Q: The target is a type VII toxin-antitoxin system HepT family RNase toxin from Tessaracoccus.

Target sequence: MVPKQFSDVVVLERLRLIERQLRTLADIEANPDRGVIEQLAVERILTQLVDLAVGINLHIVGSLGNVAPTDAAESFREAAAQGLIPRAVAEALIPSVGMRNVLIHEYVRVDEQRVNKAVPLALEQFERYVQSVARWLAAHAG

Starting minibinder: SEELDPNGLTPEEREERRAAIEGGPLEELLRMLYRYYSREEFRELARAQLKRRGITDPEEIEEAVDAFEAKFKAEQ

Folding the sequences together gives this model.
């Protein structure tokens, strides 16, 4: 078998960035009234969380498997298949790929109510993602 | 080395080994595990990680885990 070729440092730094984004998102959710700036920040945070997680998935899955996932949603399915995250976490986060794709098309307005409903799910499931990847690193790093 | 433990390391060599992991990726991983897992789970995972890095003496392992735990608790 080919030796492991993933970087602990790269994964940990991306996990720390996810943690930072989750803290900011939680702070915004804790305030009762949102202005335009906070709403734009929520939308950007949601896209960044997906991109960071997909980056981790591709990094680890590529180092373990022989074929890289073909798209972001598949990266979550393969991460679960390799044991990086539970299947339930992957299934819960795959819809966020669709949300992220819509959000990056700036000329198409996204339903703010749909975005706001995604915030509690993101807080819960990306935390579980971080927890699961950290445990996976504890079993495979070093 | 003039003085060896049962695993062939002096006290100075053990301290150098522990210092080499402080501030690096292993310490960052342990800090993250400390945040997300119970004390018992954190300690089990930390012991496993120290063993993977070649620290096999049970007393040395417990000293290192205690030191990391105390450091992370103080950071909260």
């Amino acid at each position: 078998m080919v030796p492991k070729q993933f970087s602990d440092v790269v994964v940990l730094e991306r996990l720390r960035l996810i943690e930072r984004q989750l803290r900011t998102l939680a702070d915004i959710e804790a305030n009762p009234d949102r202005g335009v700036i906070e709403q734009l920040a929520v939308e950007r945070i949601l896209t960044q969380l997906v991109d960071l997680a997909v980056g981790i998935n591709l990094h680890i899955v590529g180092s373990l498997g022989n074929v890289a996932p073909t798209d972001a949603a598949e990266s979550f399915r393969e991460a679960a298949a390799q044991g990086l995250i539970p299947r339930a976490v992957a299934e819960a986060l795959i819809p966020s790929v669709g949300m992220r794709n819509v959000l990056i098309h700036e000329y198409v307005r996204v339903d703010e109510q749909r975005v706001n409903k995604a915030v509690p799910l993101a807080l819960e499931q990306f935390e579980r993602y971080v927890q699961s990847v950290a445990r996976w690193l504890a079993a495979h790093a070093g | 080395s003039e003085e060896l433990d049962p695993n062939g390391l002096t006290p100075e060599e053990r301290e150098e080994r522990r210092a080499a992991i402080e501030g690096g990726p292993l310490e960052e991983l342990l800090r993250m595990l400390y945040r997300y897992y119970s004390r018992e789970e954190f300690r089990e995972l930390a012991r496993a990680q120290l063993k993977r890095r070649g620290i096999t003496d049970p007393e040395e392992i417990e000293e290192a885990v205690d030191a990391f735990e105390a450091k992370f608790k103080a950071e909260q």

A: Every structure and effect on binding described here is computed, not measured.

Q: Do the binder replacements M32L, Y37F and Q49N leave binding increased, decreased or unchanged?

A: Increased, by prediction, so this becomes the working design. L32 keeps the target's L15 and A134 but releases E19 and V130. F37 loses a hydrogen bond to target Q131, and N49 loses one to target A141. Meanwhile, binder E41 gains a salt bridge to target R135. No single replacement can take the credit.

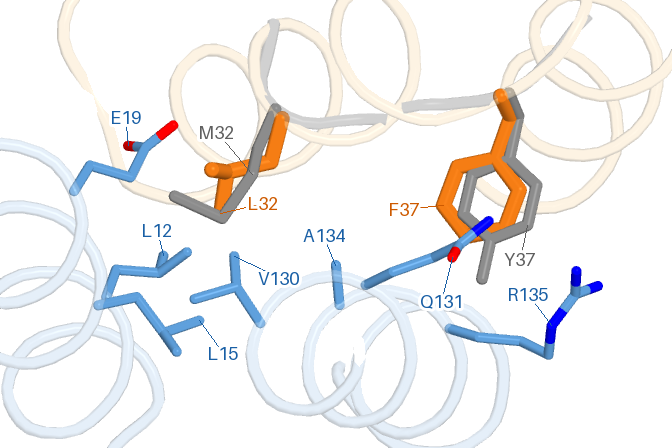
M32L and Y37F near target L15, Q131, A134 and R135, with old side chains gray, new ones orange and target residues blue. Dashes in these pictures mark polar contacts in a single prediction; some don't hold up in repeat predictions, and the text doesn't count them.

Q: Is a variant with L29T, L32F and E41Y expected to keep, gain or lose binding?

A: Likely to lose much of it, with no reliable bound arrangement. Binder L29 normally lies against target L12, A134, L137 and A138. Threonine may cover that greasy patch poorly, and tyrosine cannot reproduce E41's salt bridge.

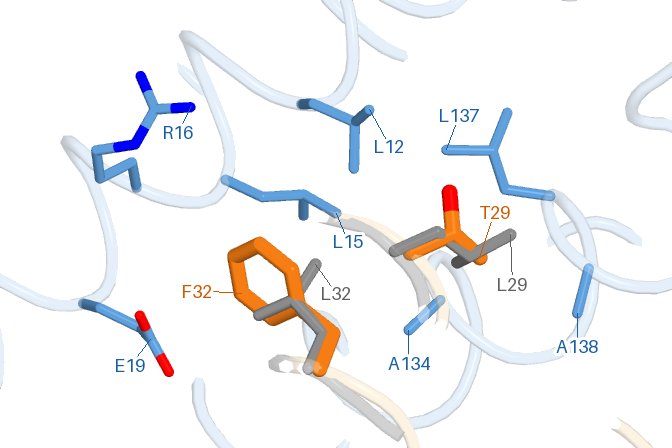
L29T and L32F near target L12, L15, A134 and L137.

Q: Should P25D with L29G be avoided?

A: Yes, predicted binding drops sharply, and the binder's placement becomes uncertain. Aspartate puts a charge where proline met target V9, while glycine removes leucine's nonpolar side chain and may loosen the binder's second helix.

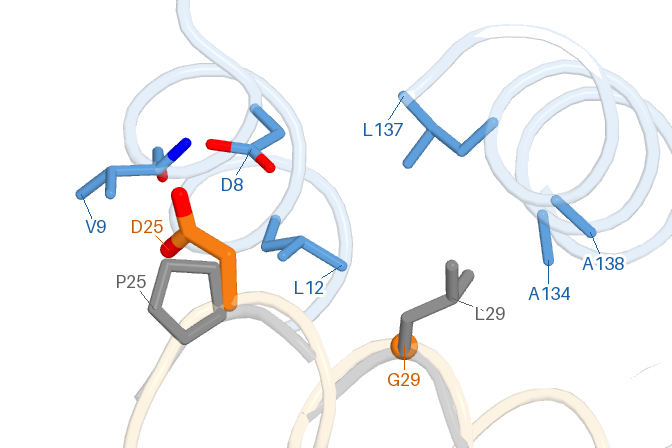
P25D and L29G laid onto the earlier pose, near target V9, L12 and L137.

Q: Do L32N and Y36S make this a weaker binder?

A: Yes, far weaker in the prediction, with no dependable pose. Binder Y36 hydrogen-bonds to target E19 and spreads across E127, V130 and Q131. Two small polar residues probably cannot replace that ring and the neighboring leucine.

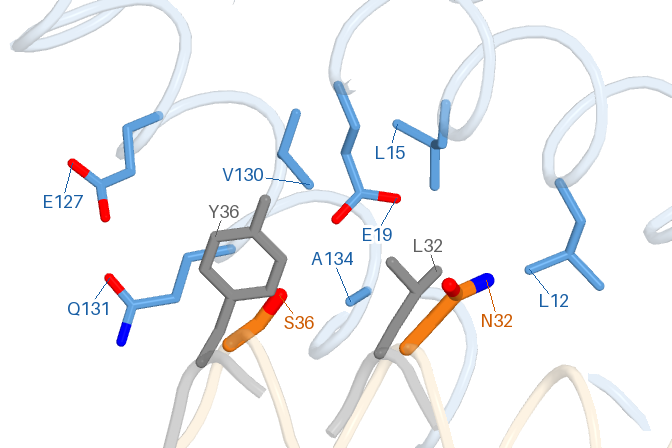
L32N and Y36S laid onto the earlier pose, near target L15, E19, V130 and Q131.

Q: Would L33F and R35I hurt how this binder sticks?

A: Yes, they are predicted to hurt. F33 meets the same target alanines as leucine, but I35 cannot form arginine's salt bridge to target E19. Binder Y36 also loses its hydrogen bond to E19, so leaving that carboxylate without partners may contribute.

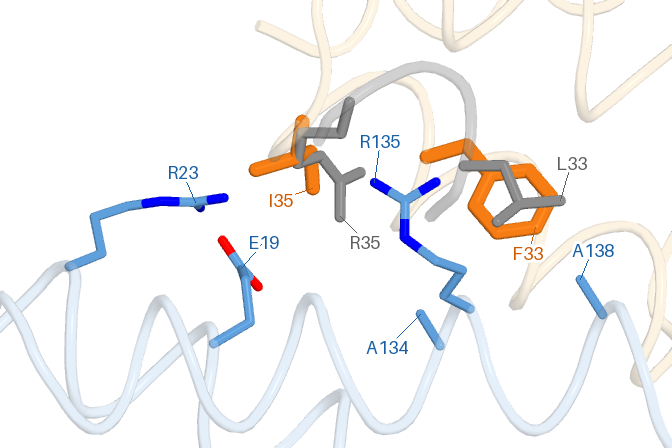
L33F and R35I near target E19, A134 and A138.

Q: Any binding penalty from L29V and R35P?

A: Yes, a large predicted penalty, and no clear docking position. Valine has less reach than leucine, while proline removes the partner for target E19 and probably disrupts the second helix.

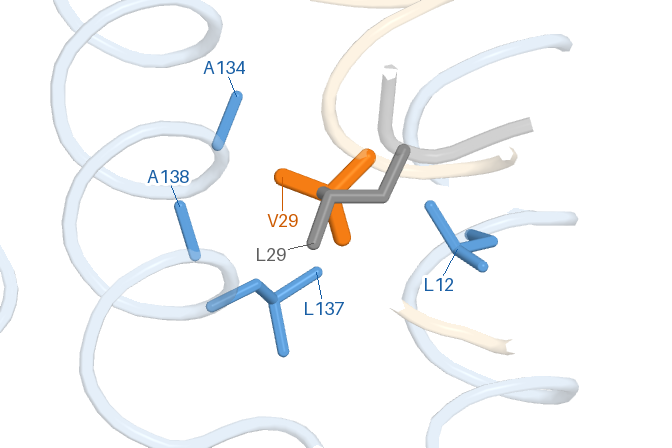
L29V near target L12, A134, L137 and A138.

Q: How would you classify the effect of L32V with F37Y?

A: Predicted binding is about unchanged, so the working design stays. The shorter V32 keeps target A134 but loses L15, while Y37 regains a hydrogen bond to the backbone of target Q131. Gains and losses may roughly cancel.

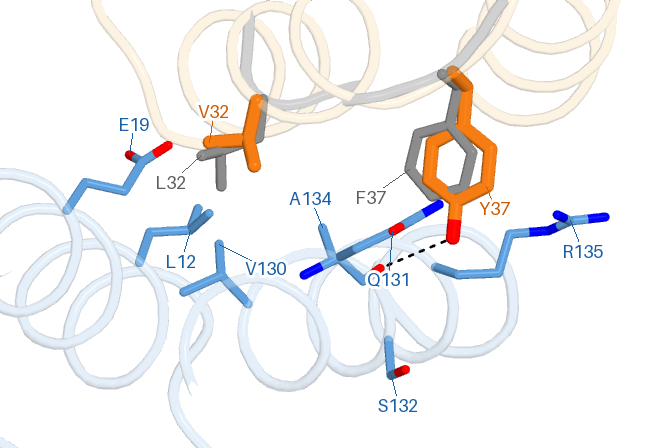
L32V and F37Y near target Q131, A134 and R135.

Q: Should I expect E12A with A64I to keep, gain or lose binding?

A: Likely to gain a great deal, and this becomes the working design. Neither position steadily touches the target, before or after. Elsewhere, binder E28 now meets target L12, binder L45 meets target A138, and binder N49 hydrogen-bonds to the backbone of target A141, though E41's salt bridge goes. A subtle shift in the binder's fold is possible, but the contacts do not establish the cause.

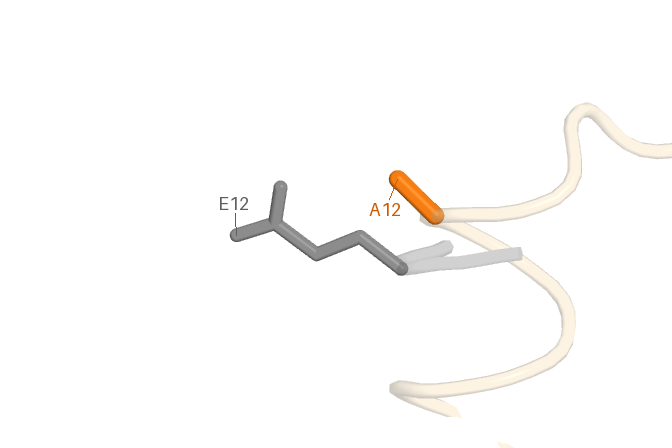
E12A, with no target residue close enough to draw.

Q: Is the combination of Y36H, F37L and R52E one to avoid?

A: Yes, modelled binding drops. H36 and L37 retain most of the old contacts, but E52 only grazes target G142, whereas arginine hydrogen-bonded to the backbone of target H140 and A141. Glutamate cannot donate such bonds, which may explain part of the loss.

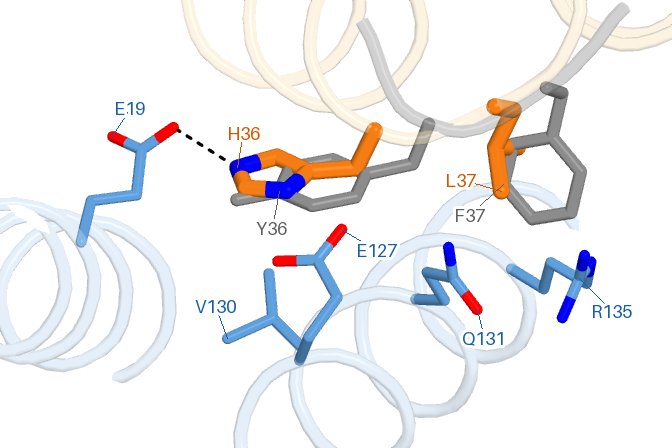
Y36H and F37L near target E19, E127, Q131 and R135.

Q: Do E28D and L29F weaken binding?

A: Yes, it is predicted to weaken. D28 keeps the salt bridge to target R16 but leaves L12. F29 touches more of the target than leucine does, yet binder P25, L32 and L33 lose their respective contacts with target V9, A134 and A138. The bulky ring may displace its neighbors.

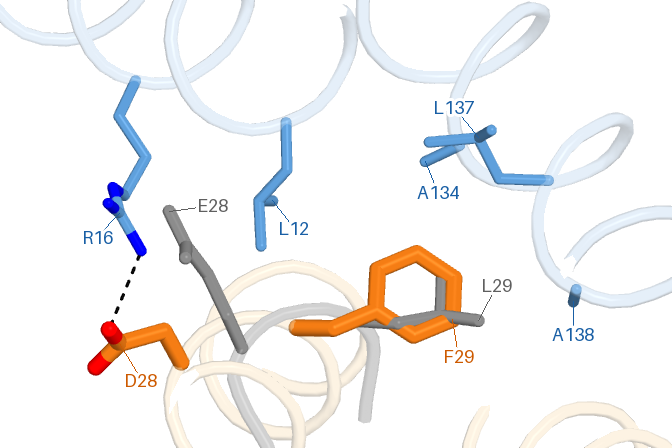
E28D and L29F near target L12, R16, A134 and L137.

Q: Would E28N and E41R hurt?

A: Yes, they are predicted to hurt badly. Neutral N28 loses the salt bridge to target R16 and only brushes L12. R41 makes no lasting contact where glutamate grazed target R135, and binder R35 now sits near target R23. Making the binder more positive probably suits this arginine-rich surface poorly.

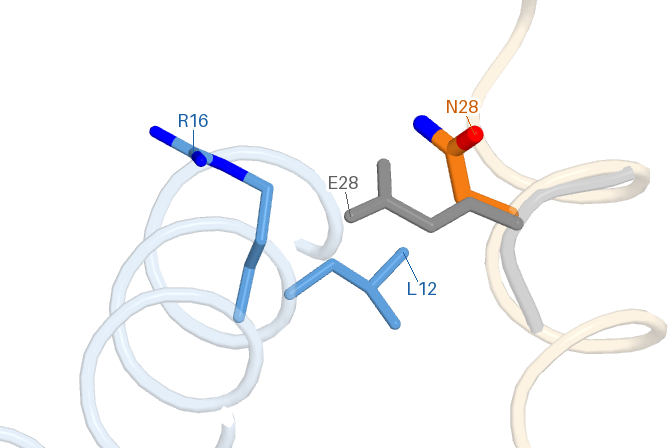
E28N near target L12 and R16.

Q: Is there a penalty for L29K with L45Q?

A: Yes, a heavy computed one, with no trustworthy pose. In the working design these leucines cover target A134, L137 and A138. Those nonpolar side chains presumably offer lysine and glutamine little in return for shedding water.

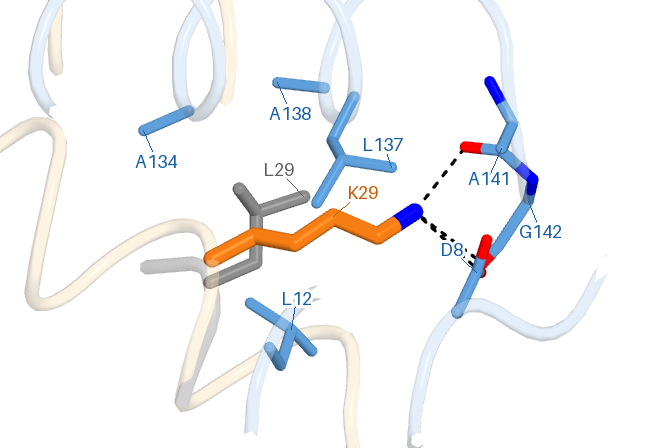
L29K near target L12, A134, L137 and A138.

Q: With L29M, N49Y and R53K, is binding increased, decreased or unchanged?

A: Decreased, in the model. M29 adds contacts with target L12 and A138, and K53 keeps the salt bridge to target D8 while leaving G142. Y49 trades hydrogen bonds to the backbone of target A138 and A141 for one to D8, possibly a poor exchange. Binder L32 also slips off target L15.

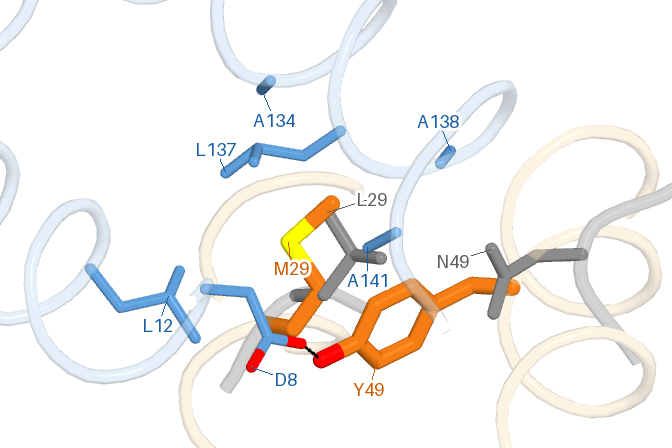
L29M and N49Y near target D8, L12, A138 and A141.

Q: Is the E28R, L45F and N49Y variant likely to keep, gain or lose binding?

A: Likely to lose a lot. R28 finds target E13 but places a positive charge beside R16, glutamate's former partner. F45 moves from target A138 to R135, and Y49 again gives up the backbone bonds. Repulsion is a plausible contributor, though it is not isolated here.

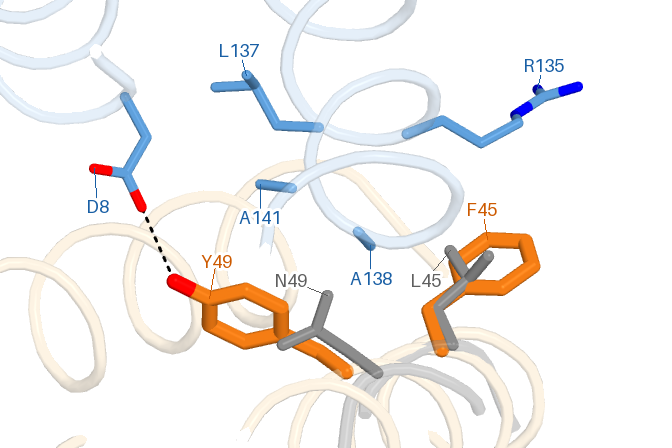
L45F and N49Y near target D8, R135, A138 and A141.

Q: Should L32S with Y36S be avoided?

A: Yes, expected binding falls steeply. S32 no longer holds target L15 or A134, and S36 merely skims target E19. Serine seems too small and polar to fill this stretch of the interface.

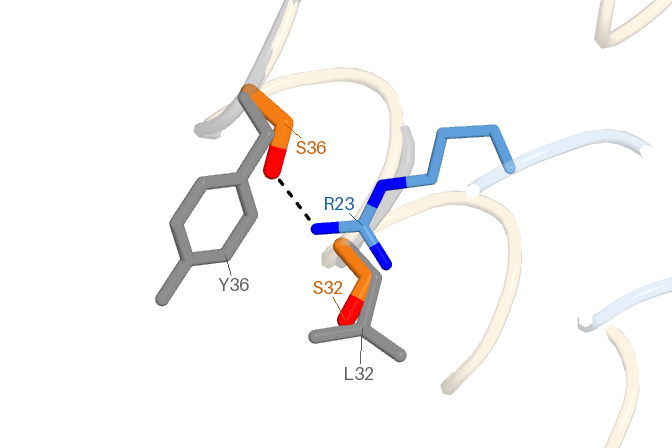
L32S and Y36S near target R23, with the old binder laid onto the new pose.

Q: Do L32M, F37E and L45V make a weaker binder?

A: Yes, much weaker by prediction. M32 reaches more of the target than leucine, and E37 swaps aromatic packing for a hydrogen bond to target Q131 and a salt bridge to R135. However, V45 scarcely reaches target A138, and binder L33 loses it. The lost packing may outweigh the additions, but the contacts do not clearly explain so large a drop.

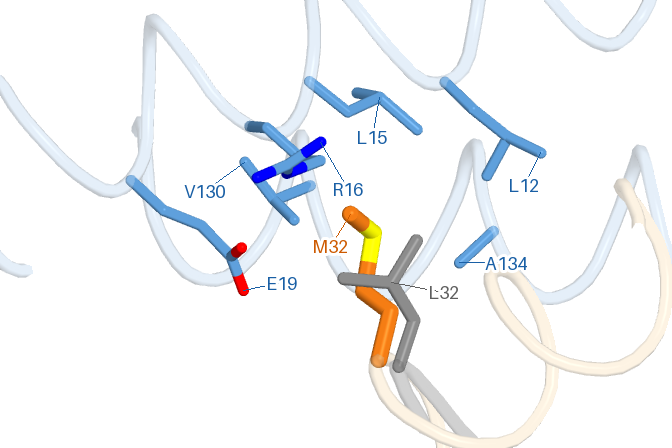
L32M near target L15, R16, E19, V130 and A134.

Q: Which design comes out best overall?

A: The working design carrying E12A, M32L, Y37F, Q49N and A64I. It is predicted to bind far better than the start, with a confidently modelled interface.

Final sequence: SEELDPNGLTPAEREERRAAIEGGPLEELLRLLYRYFSREEFRELARANLKRRGITDPEEIEEIVDAFEAKFKAEQ

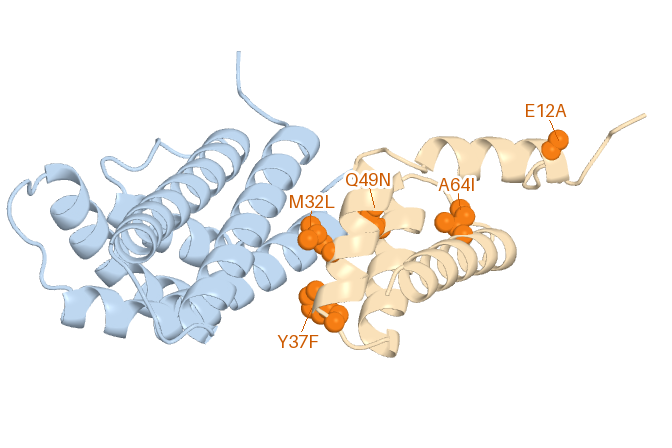
The final complex, with the target pale blue, the binder pale orange and side chains that differ from the start as orange spheres.

Q: What does this target want from a binder?

A: The predictions favor medium-sized nonpolar side chains, here leucines at binder positions 29, 32, 33 and 45, over target L15, A134, L137 and A138. They also favor tyrosine at 36 and an aromatic ring at 37. Around this core, binder E28, R35 and R53 pair with target R16, E19 and D8 respectively, while binder N49 and R52 hydrogen-bond to the backbone at the target's C-terminal end.

They disfavor variants with small polar or charged residues in the leucine patch, glycine or proline within the second helix, or broken charge pairs at 28 and 35. Because replacements come in groups, these preferences are inferences. Extra contacts alone do not ensure better predicted binding, and positions away from the interface, such as binder 12 and 64 together, can matter greatly.